Substitutions in a minibinder against Nematocida Pcc1

The target was the transcription factor Pcc1 from Nematocida.

Target sequence: MKSKLELRITTERSDILQKCLSDAVGGIEIEKTDNEVVIRLEESGRLMKNAHVLVTYANYILKTINELEEFNKELEQ

Starting binder: QKIDLDDLSDSENPKFLLFLLARLFKPVYDLIEEMAKKKKLGDPKARKKYEKMKDRATEIAKRQMEEIEEEFEEEEEQ

Folding the sequences together gives this model.
């Protein structure tokens, strides 16, 4: 039996997140809507570890974008 | 030059952090160019802002990647 996992990440920055992951990581199936990125993973013996890694990187990408947007506001003062 | 998903968590690859900064965050750097573009990069002020944004992004990315690397090392010790 093969396990499958679907990660759904709700974010206003779905365009950037999808692009970051899709351009850098091979072997993932990734889709984007207006406010959601959906990543589909198939069993490879490392399913849960790979899912954790992707969520961790997605979180840091989004945090980086948020910090940059706040810095941009400071520069415009 | 994508990284294989199975290799993402390999903490023994010393070039992994550099790959992440260059490849994973490239669209973030492109976003910085777009943020400055509305003020024209030919304008010295806009160019200076663009350079400051790039420097800040690199600092943030390095800090966050070091935190990620440290987090994964702790998981491997179990």
């Amino acid at each position: 039996m093969k396990s499958k996992l679907e990660l759904r990440i709700t974010t206003e920055r779905s365009d950037i997140l999808q692009k970051c992951l899709s351009d850098a990581v091979g072997g993932i199936e990734i889709e984007k809507t207006d406010n959601e990125v959906v990543i589909r993973l198939e069993e490879s013996g490392r399913l849960m570890k790979n899912a954790h890694v992707l969520v961790t990187y997605a979180n840091y990408i989004l945090k980086t974008i948020n910090e940059l947007e706040e810095f941009n506001k400071e520069l415009e003062q | 030059q994508k990284i294989d998903l199975d290799d993402l968590s390999d903490s023994e690859n010393p070039k992994f952090l550099l790959f992440l900064l260059a490849r994973l965050f490239k669209p973030v750097y492109d976003l910085i160019e777009e943020m400055a573009k509305k003020k024209k990069l030919g304008d010295p002020k806009a160019r200076k802002k663009y350079e400051k944004m790039k420097d800040r992004a690199t600092e943030i990315a390095k800090r966050q990647m070091e935190e990620i690397e440290e987090e994964f090392e702790e998981e491997e010790e179990q």

All structures and binding effects were computed, not measured.

1. Leu5Asn changed a binder loop residue that packed against target Val25, Ile28, Asn50 and Leu54. The variant was predicted to match the starting design. Asn5 kept Ile28 and hydrogen-bonded to Gly27 and Asn50, perhaps offsetting the lost hydrophobic contact.

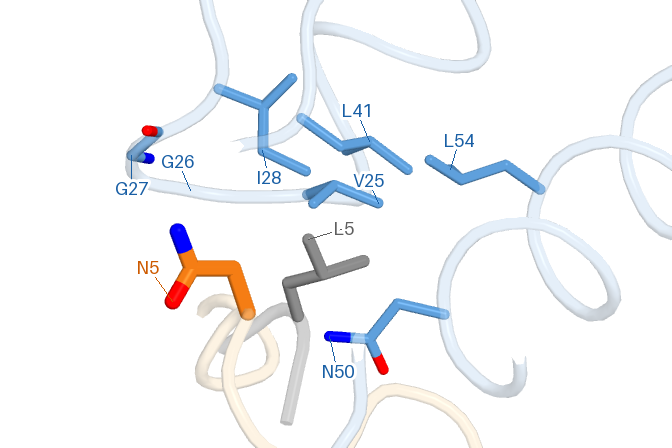
Leu5Asn (old side chain gray, new orange) near target Val25, Ile28, Asn50 and Leu54 (blue). The close-ups each come from a single predicted structure, whose polar contacts are dashed; only those that persist from model to model count as bonds in the text.

2. Arg56Tyr + Ile68Met altered the second helix, where Arg56 touched target Leu68 and Phe71, and Ile68 touched target Thr56, Tyr57 and Tyr60. The binder was expected to bind about as tightly. Tyr56 traded Leu68 for Glu67 and Met68 lost Thr56, but both kept their aromatic partners, which may have sufficed.

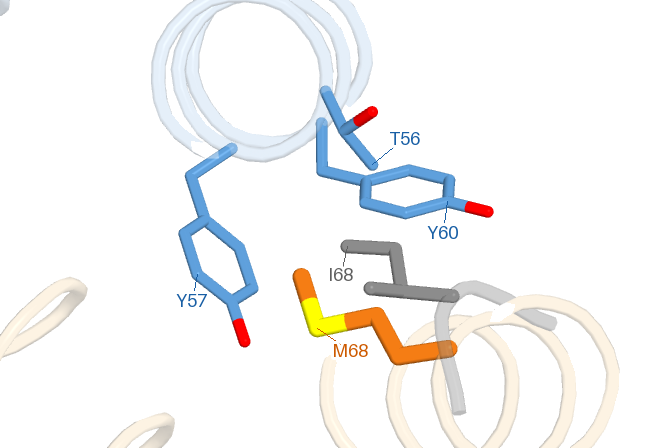
Ile68Met with target Thr56, Tyr57 and Tyr60.

3. Lys49Tyr + Arg56Lys + Gln64His replaced second-helix residues contacting target Asn72, Leu75 and Glu76 (Lys49), Leu68 and Phe71 (Arg56), and Tyr60 and Thr64 (Gln64). Predicted binding was superior, and all three were carried forward. Tyr49 lost the Glu76 salt bridge, Lys56 kept its partners, and His64 packed against Tyr60 and Lys63. The new rings may have packed better, though no substitution was isolated.

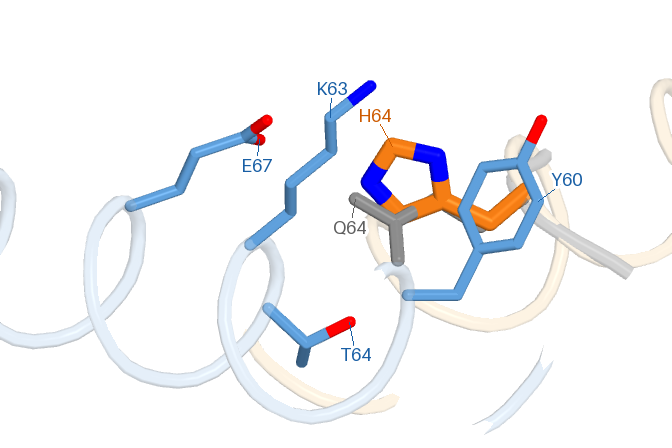
Gln64His with target Tyr60, Lys63, Thr64 and Glu67.

4. Ile3Gln changed a loop residue whose backbone hydrogen-bonded to target Ala24 and Gly26. The change was computed to be neutral. Both bonds persisted, suggesting that the side chain mattered little.

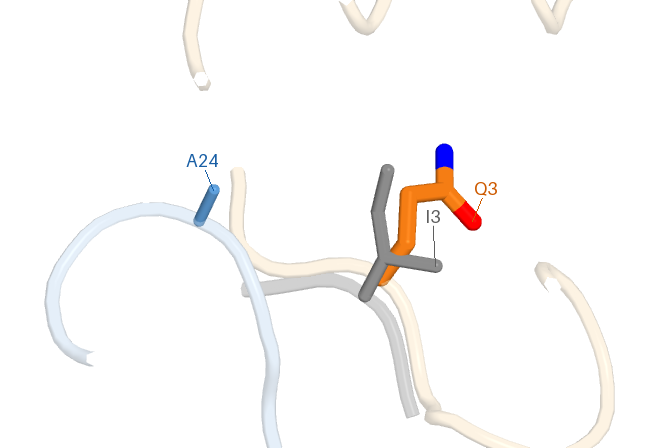
Ile3Gln beside target Ala24.

5. Ile60His + Arg63Tyr replaced second-helix residues that respectively packed against target Thr64 and Glu67 and formed a salt bridge with Glu67. The pair was predicted to underperform the best design so far. His60 hydrogen-bonded to Glu67, while Tyr63 found no lasting partner. One hydrogen bond probably could not replace both packing and charge pairing.

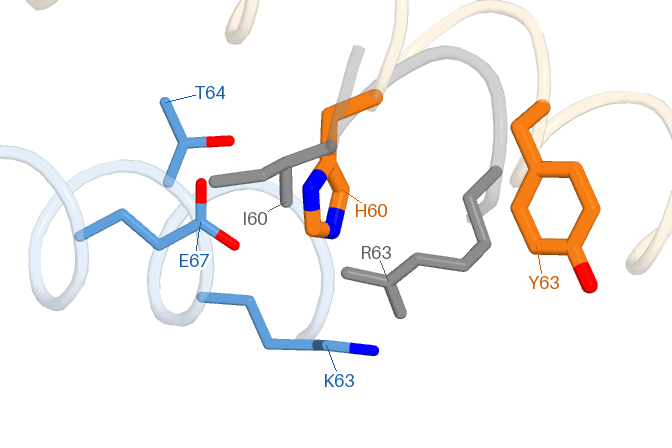
Ile60His + Arg63Tyr near target Lys63, Thr64 and Glu67, with the old binder laid onto the new pose.

6. Leu8Phe enlarged a loop residue lying against target Val25, Val53 and Tyr57. Binding was expected to be about as tight. Phe8 kept these partners and added Leu54, so the patch apparently accepted a ring without rewarding it.

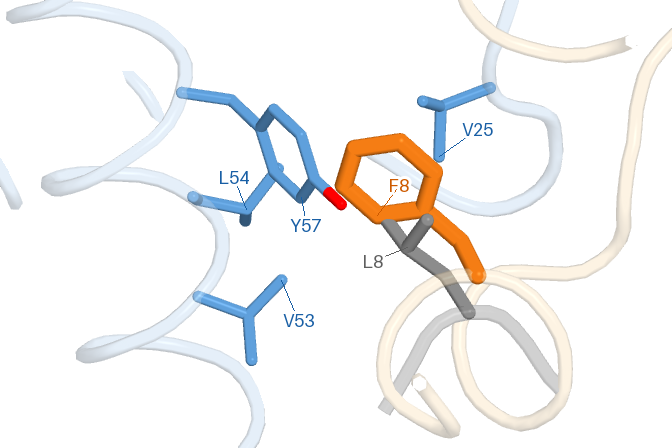
Leu8Phe with target Val25, Val53, Leu54 and Tyr57.

7. Leu5Phe + Ser9Glu + Glu67Asp changed Leu5, on the target's Val25 patch, and two hydrogen-bonding residues: Ser9 (to target Lys49 and Asn50) and Glu67 (to target Tyr60). Predicted binding was essentially indistinguishable. Phe5 preserved the packing, Glu9 only grazed the target, and Asp67 rested against Tyr60. The lost hydrogen bonds seemed dispensable in this combination.

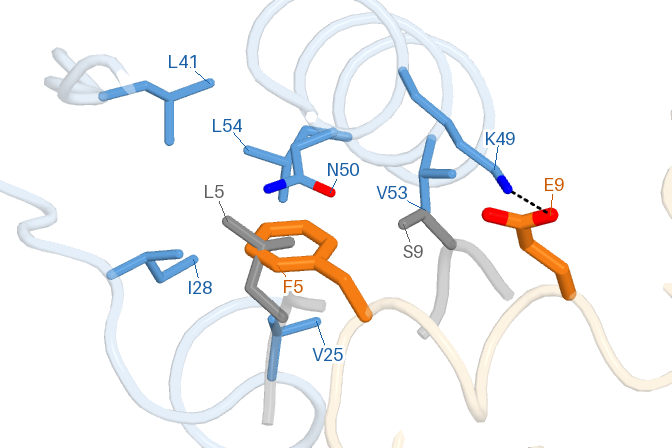
Leu5Phe + Ser9Glu near target Val25, Ile28, Lys49, Asn50 and Val53.

8. Leu24Lys put a charge in the first helix, where leucine touched target Ala24, Tyr57 and Ile61. The computed effect was neutral. Lys24 kept only Ala24, but binder Leu21 gained contacts with Ala24 and Tyr57, possibly compensating.

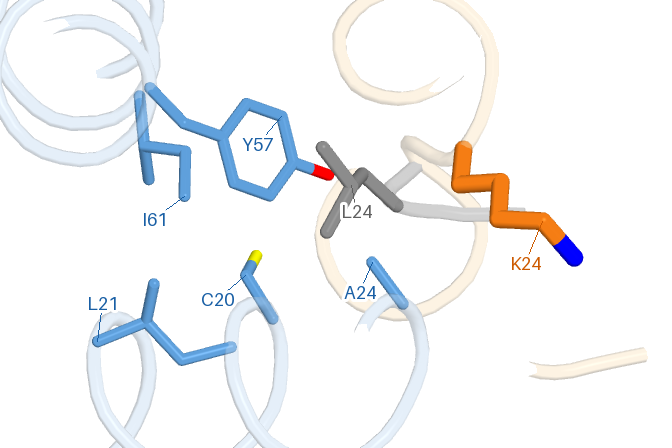
Leu24Lys with target Cys20, Ala24, Tyr57 and Ile61.

9. Ser9Gly + Phe16Ile replaced the loop serine contacting target Lys49, Asn50 and Val53, and a first-helix residue without a steady partner. The pair was predicted to outperform the best design so far and was retained. Gly9 hydrogen-bonded to Asn50 through its backbone, Ile16 brushed Val53, and binder Asp7 gained a salt bridge with target Arg46. Glycine's flexibility may have let the loop resettle, although either substitution could have been responsible.

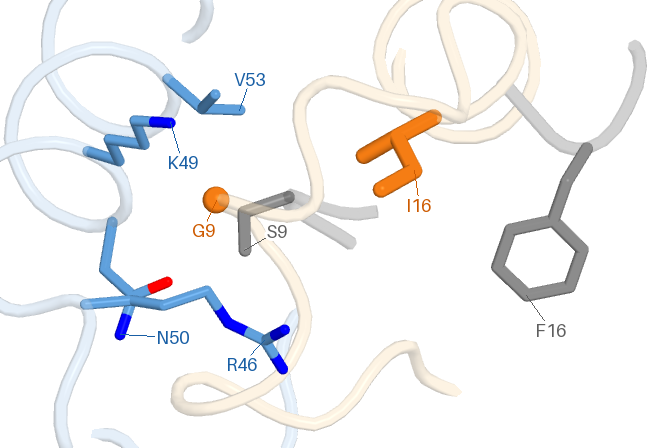
Ser9Gly + Phe16Ile with target Arg46, Lys49, Asn50 and Val53.

10. Ile3Glu + Leu31Phe + Lys56Gly altered residues contacting target Ala24 and Gly26, Ile65, and Leu68 and Phe71, respectively. The binder was expected to bind far less tightly. It could not be placed reliably on the target, so the cause remained uncertain. Glycine may have both removed packing and weakened the second helix.

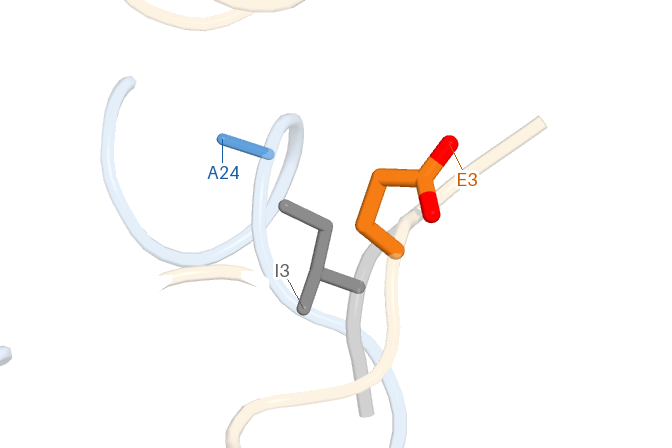
Ile3Glu beside target Ala24.

11. Asp7Leu + Lys56Ile replaced the salt-bridge partner of target Arg46 and the lysine lying against target Leu68 and Phe71. Predicted binding was greatly inferior. Ile56 kept both partners, but Leu7 had none, and the bond from binder Gly9 to target Asn50 vanished. A loosened loop was a plausible cause, though isoleucine could also have contributed.

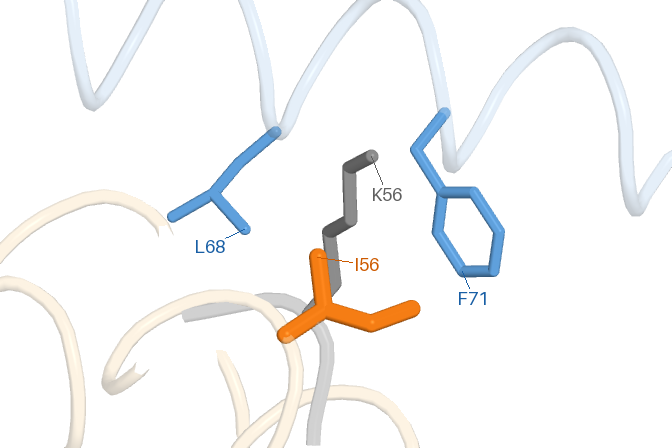
Lys56Ile with target Leu68 and Phe71.

12. Leu24Ala shortened a side chain that now touched target Cys20 and Ile61. The change was modelled as neutral. Ala24 and binder Leu21 both met target Tyr57. As with lysine, neighboring residues appeared to make up for the missing leucine.

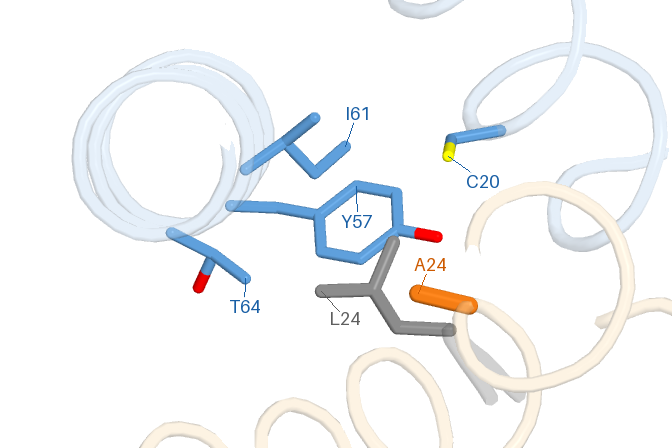
Leu24Ala with target Cys20, Tyr57, Ile61 and Thr64.

13. Ser11Lys + His64Leu changed a loop residue grazing target Lys49 and the histidine against target Tyr60. The pair was predicted to underperform the best design so far. Leu64 still met Tyr60, Lys11 had no steady contact, and binder Asp7 lost its salt bridge. Added positive charge near target Arg46 and Lys49 may have disturbed the loop, or leucine may have suited its polar surroundings poorly.

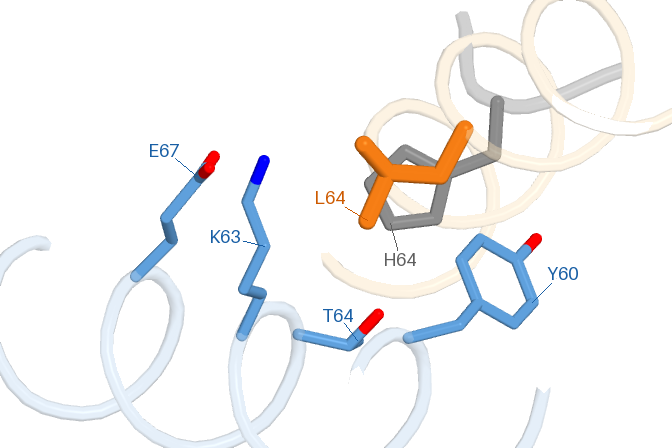
His64Leu with target Tyr60, Lys63, Thr64 and Glu67.

14. Pro27Thr replaced a first-helix proline packed against target Lys19 and Cys20. The binder was expected to bind more tightly, and the substitution was kept. Thr27 retained Lys19 and hydrogen-bonded to target Asp23. This new bond probably helped, as may the removal of a proline from within a helix.

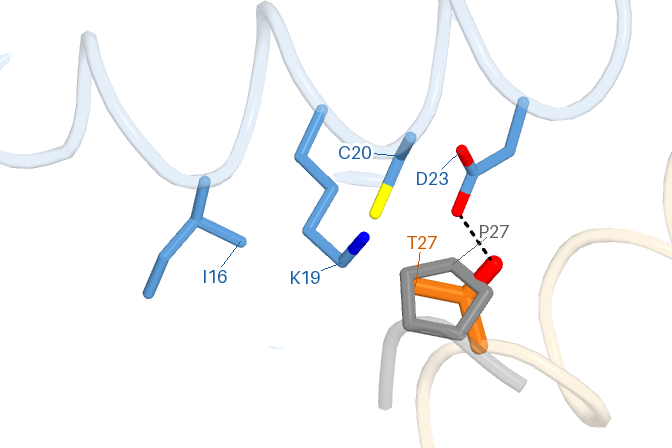
Pro27Thr with target Ile16, Lys19, Cys20 and Asp23.

15. Asp10Glu + Leu20Lys changed a loop residue touching target Arg46 and a first-helix leucine packed against target Tyr57. Predicted binding was far inferior. Glu10 formed a salt bridge with Arg46 while binder Asp7 lost its own, and Lys20 scarcely reached Tyr57. Putting a charge on this hydrophobic surface was the likelier cause, though it was not tested alone.

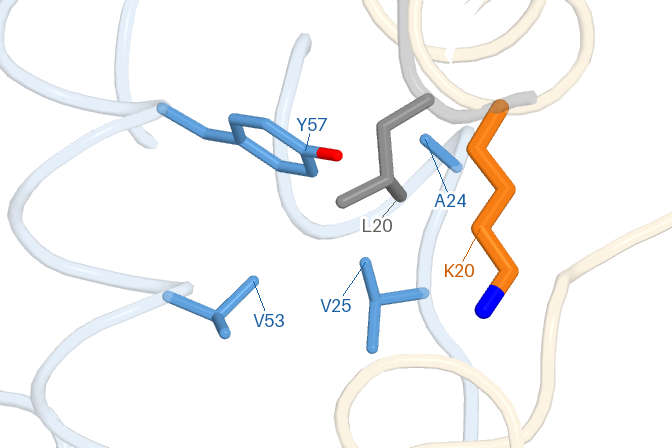
Leu20Lys with target Ala24, Val25, Val53 and Tyr57.

16. Arg23Trp + Lys52Asn + Lys56Leu replaced basic residues contacting target Asp23 and Ala24, Leu75, and Leu68 and Phe71, respectively. The set was computed to be strongly destabilizing for binding. Trp23 lost arginine's hydrogen bond to the Asp23 backbone, Asn52 moved to Phe71, and Leu56 kept its partners. Binder Lys39 also lost its salt bridge with target Glu76. Removing three positive charges near acidic target residues may have been costly.

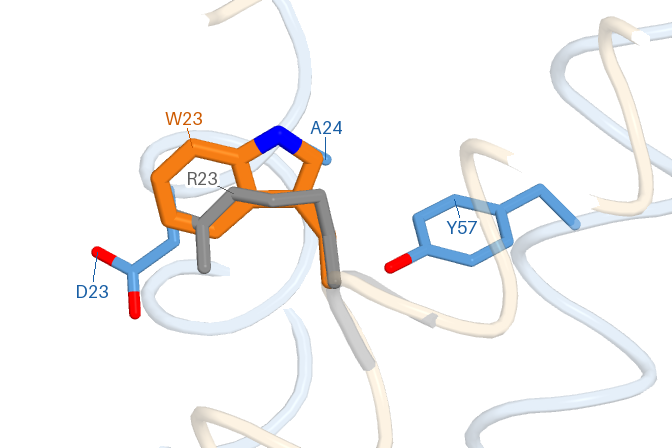
Arg23Trp with target Asp23, Ala24 and Tyr57.

17. Asp4Asn + Leu17Ile + Ala61Ile changed a loop residue brushing target Gly26, a first-helix residue against target Thr56, and a second-helix alanine with no steady contact. The set was predicted to outperform the best design so far and was carried forward. Asn4 remained peripheral, Ile17 added Tyr57, and Ile61 reached Thr64. Fuller packing along the target helix probably helped, although individual effects were unresolved.

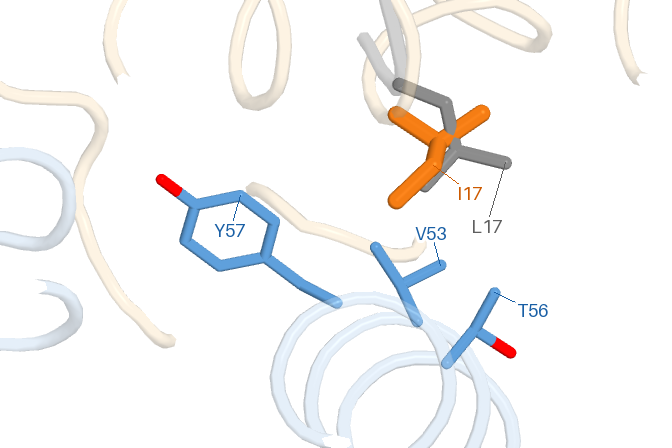
Leu17Ile with target Val53, Thr56 and Tyr57.

18. Ser11Ala + Glu66Lys + Glu71Met changed three binder residues lacking steady target contacts. Binding was expected to be about as tight, and the set was not kept. The replacements also stayed clear of the target, which probably explained the indifference.

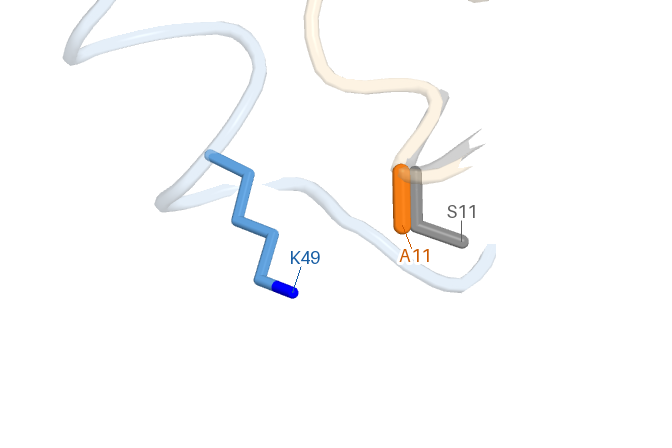
Ser11Ala near target Lys49.

The best design overall came from trial 17 and combined the substitutions of trials 3, 9, 14 and 17. It was predicted to bind far better than the starting design, with a confidently modelled interface.

Final binder: QKINLDDLGDSENPKIILFLLARLFKTVYDLIEEMAKKKKLGDPKARKYYEKMKDKATEIIKRHMEEIEEEFEEEEEQ

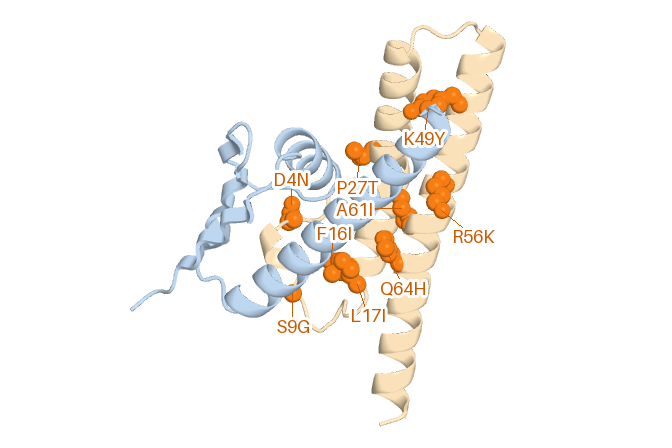
The final complex, with the target pale blue, the binder pale orange and side chains differing from the start as orange spheres.

The predictions favored a binder that covered the target's long helix, from Val53 to Leu75, with largely hydrophobic side chains. Binder Leu8, Ile17, Leu20 and Leu21 covered the region of target Val53, Tyr57 and Tyr60, while Tyr49, Met53, Ile60 and Ile61 covered the stretch from Thr64 to Leu75. Polar contacts completed the interface: binder Asp7 with target Arg46, Thr27 with Asp23, Lys39 with Glu76, Arg63 with Glu67, and His64 with Thr64. The binder's opening loop added backbone hydrogen bonds to target Ala24, Gly26 and Asn50.

Binder positions 3, 5, 8 and 24 tolerated the single substitutions tried, and threonine in place of Pro27 gave the only predicted gain traceable to one substitution. The warnings all came from combined changes and were therefore less certain. The predictions disfavored a charge at binder position 20, the loss of Asp7 or of Ile60 with Arg63, the pairing of Lys11 with Leu64, and sets that replaced Lys56 with glycine, isoleucine or leucine.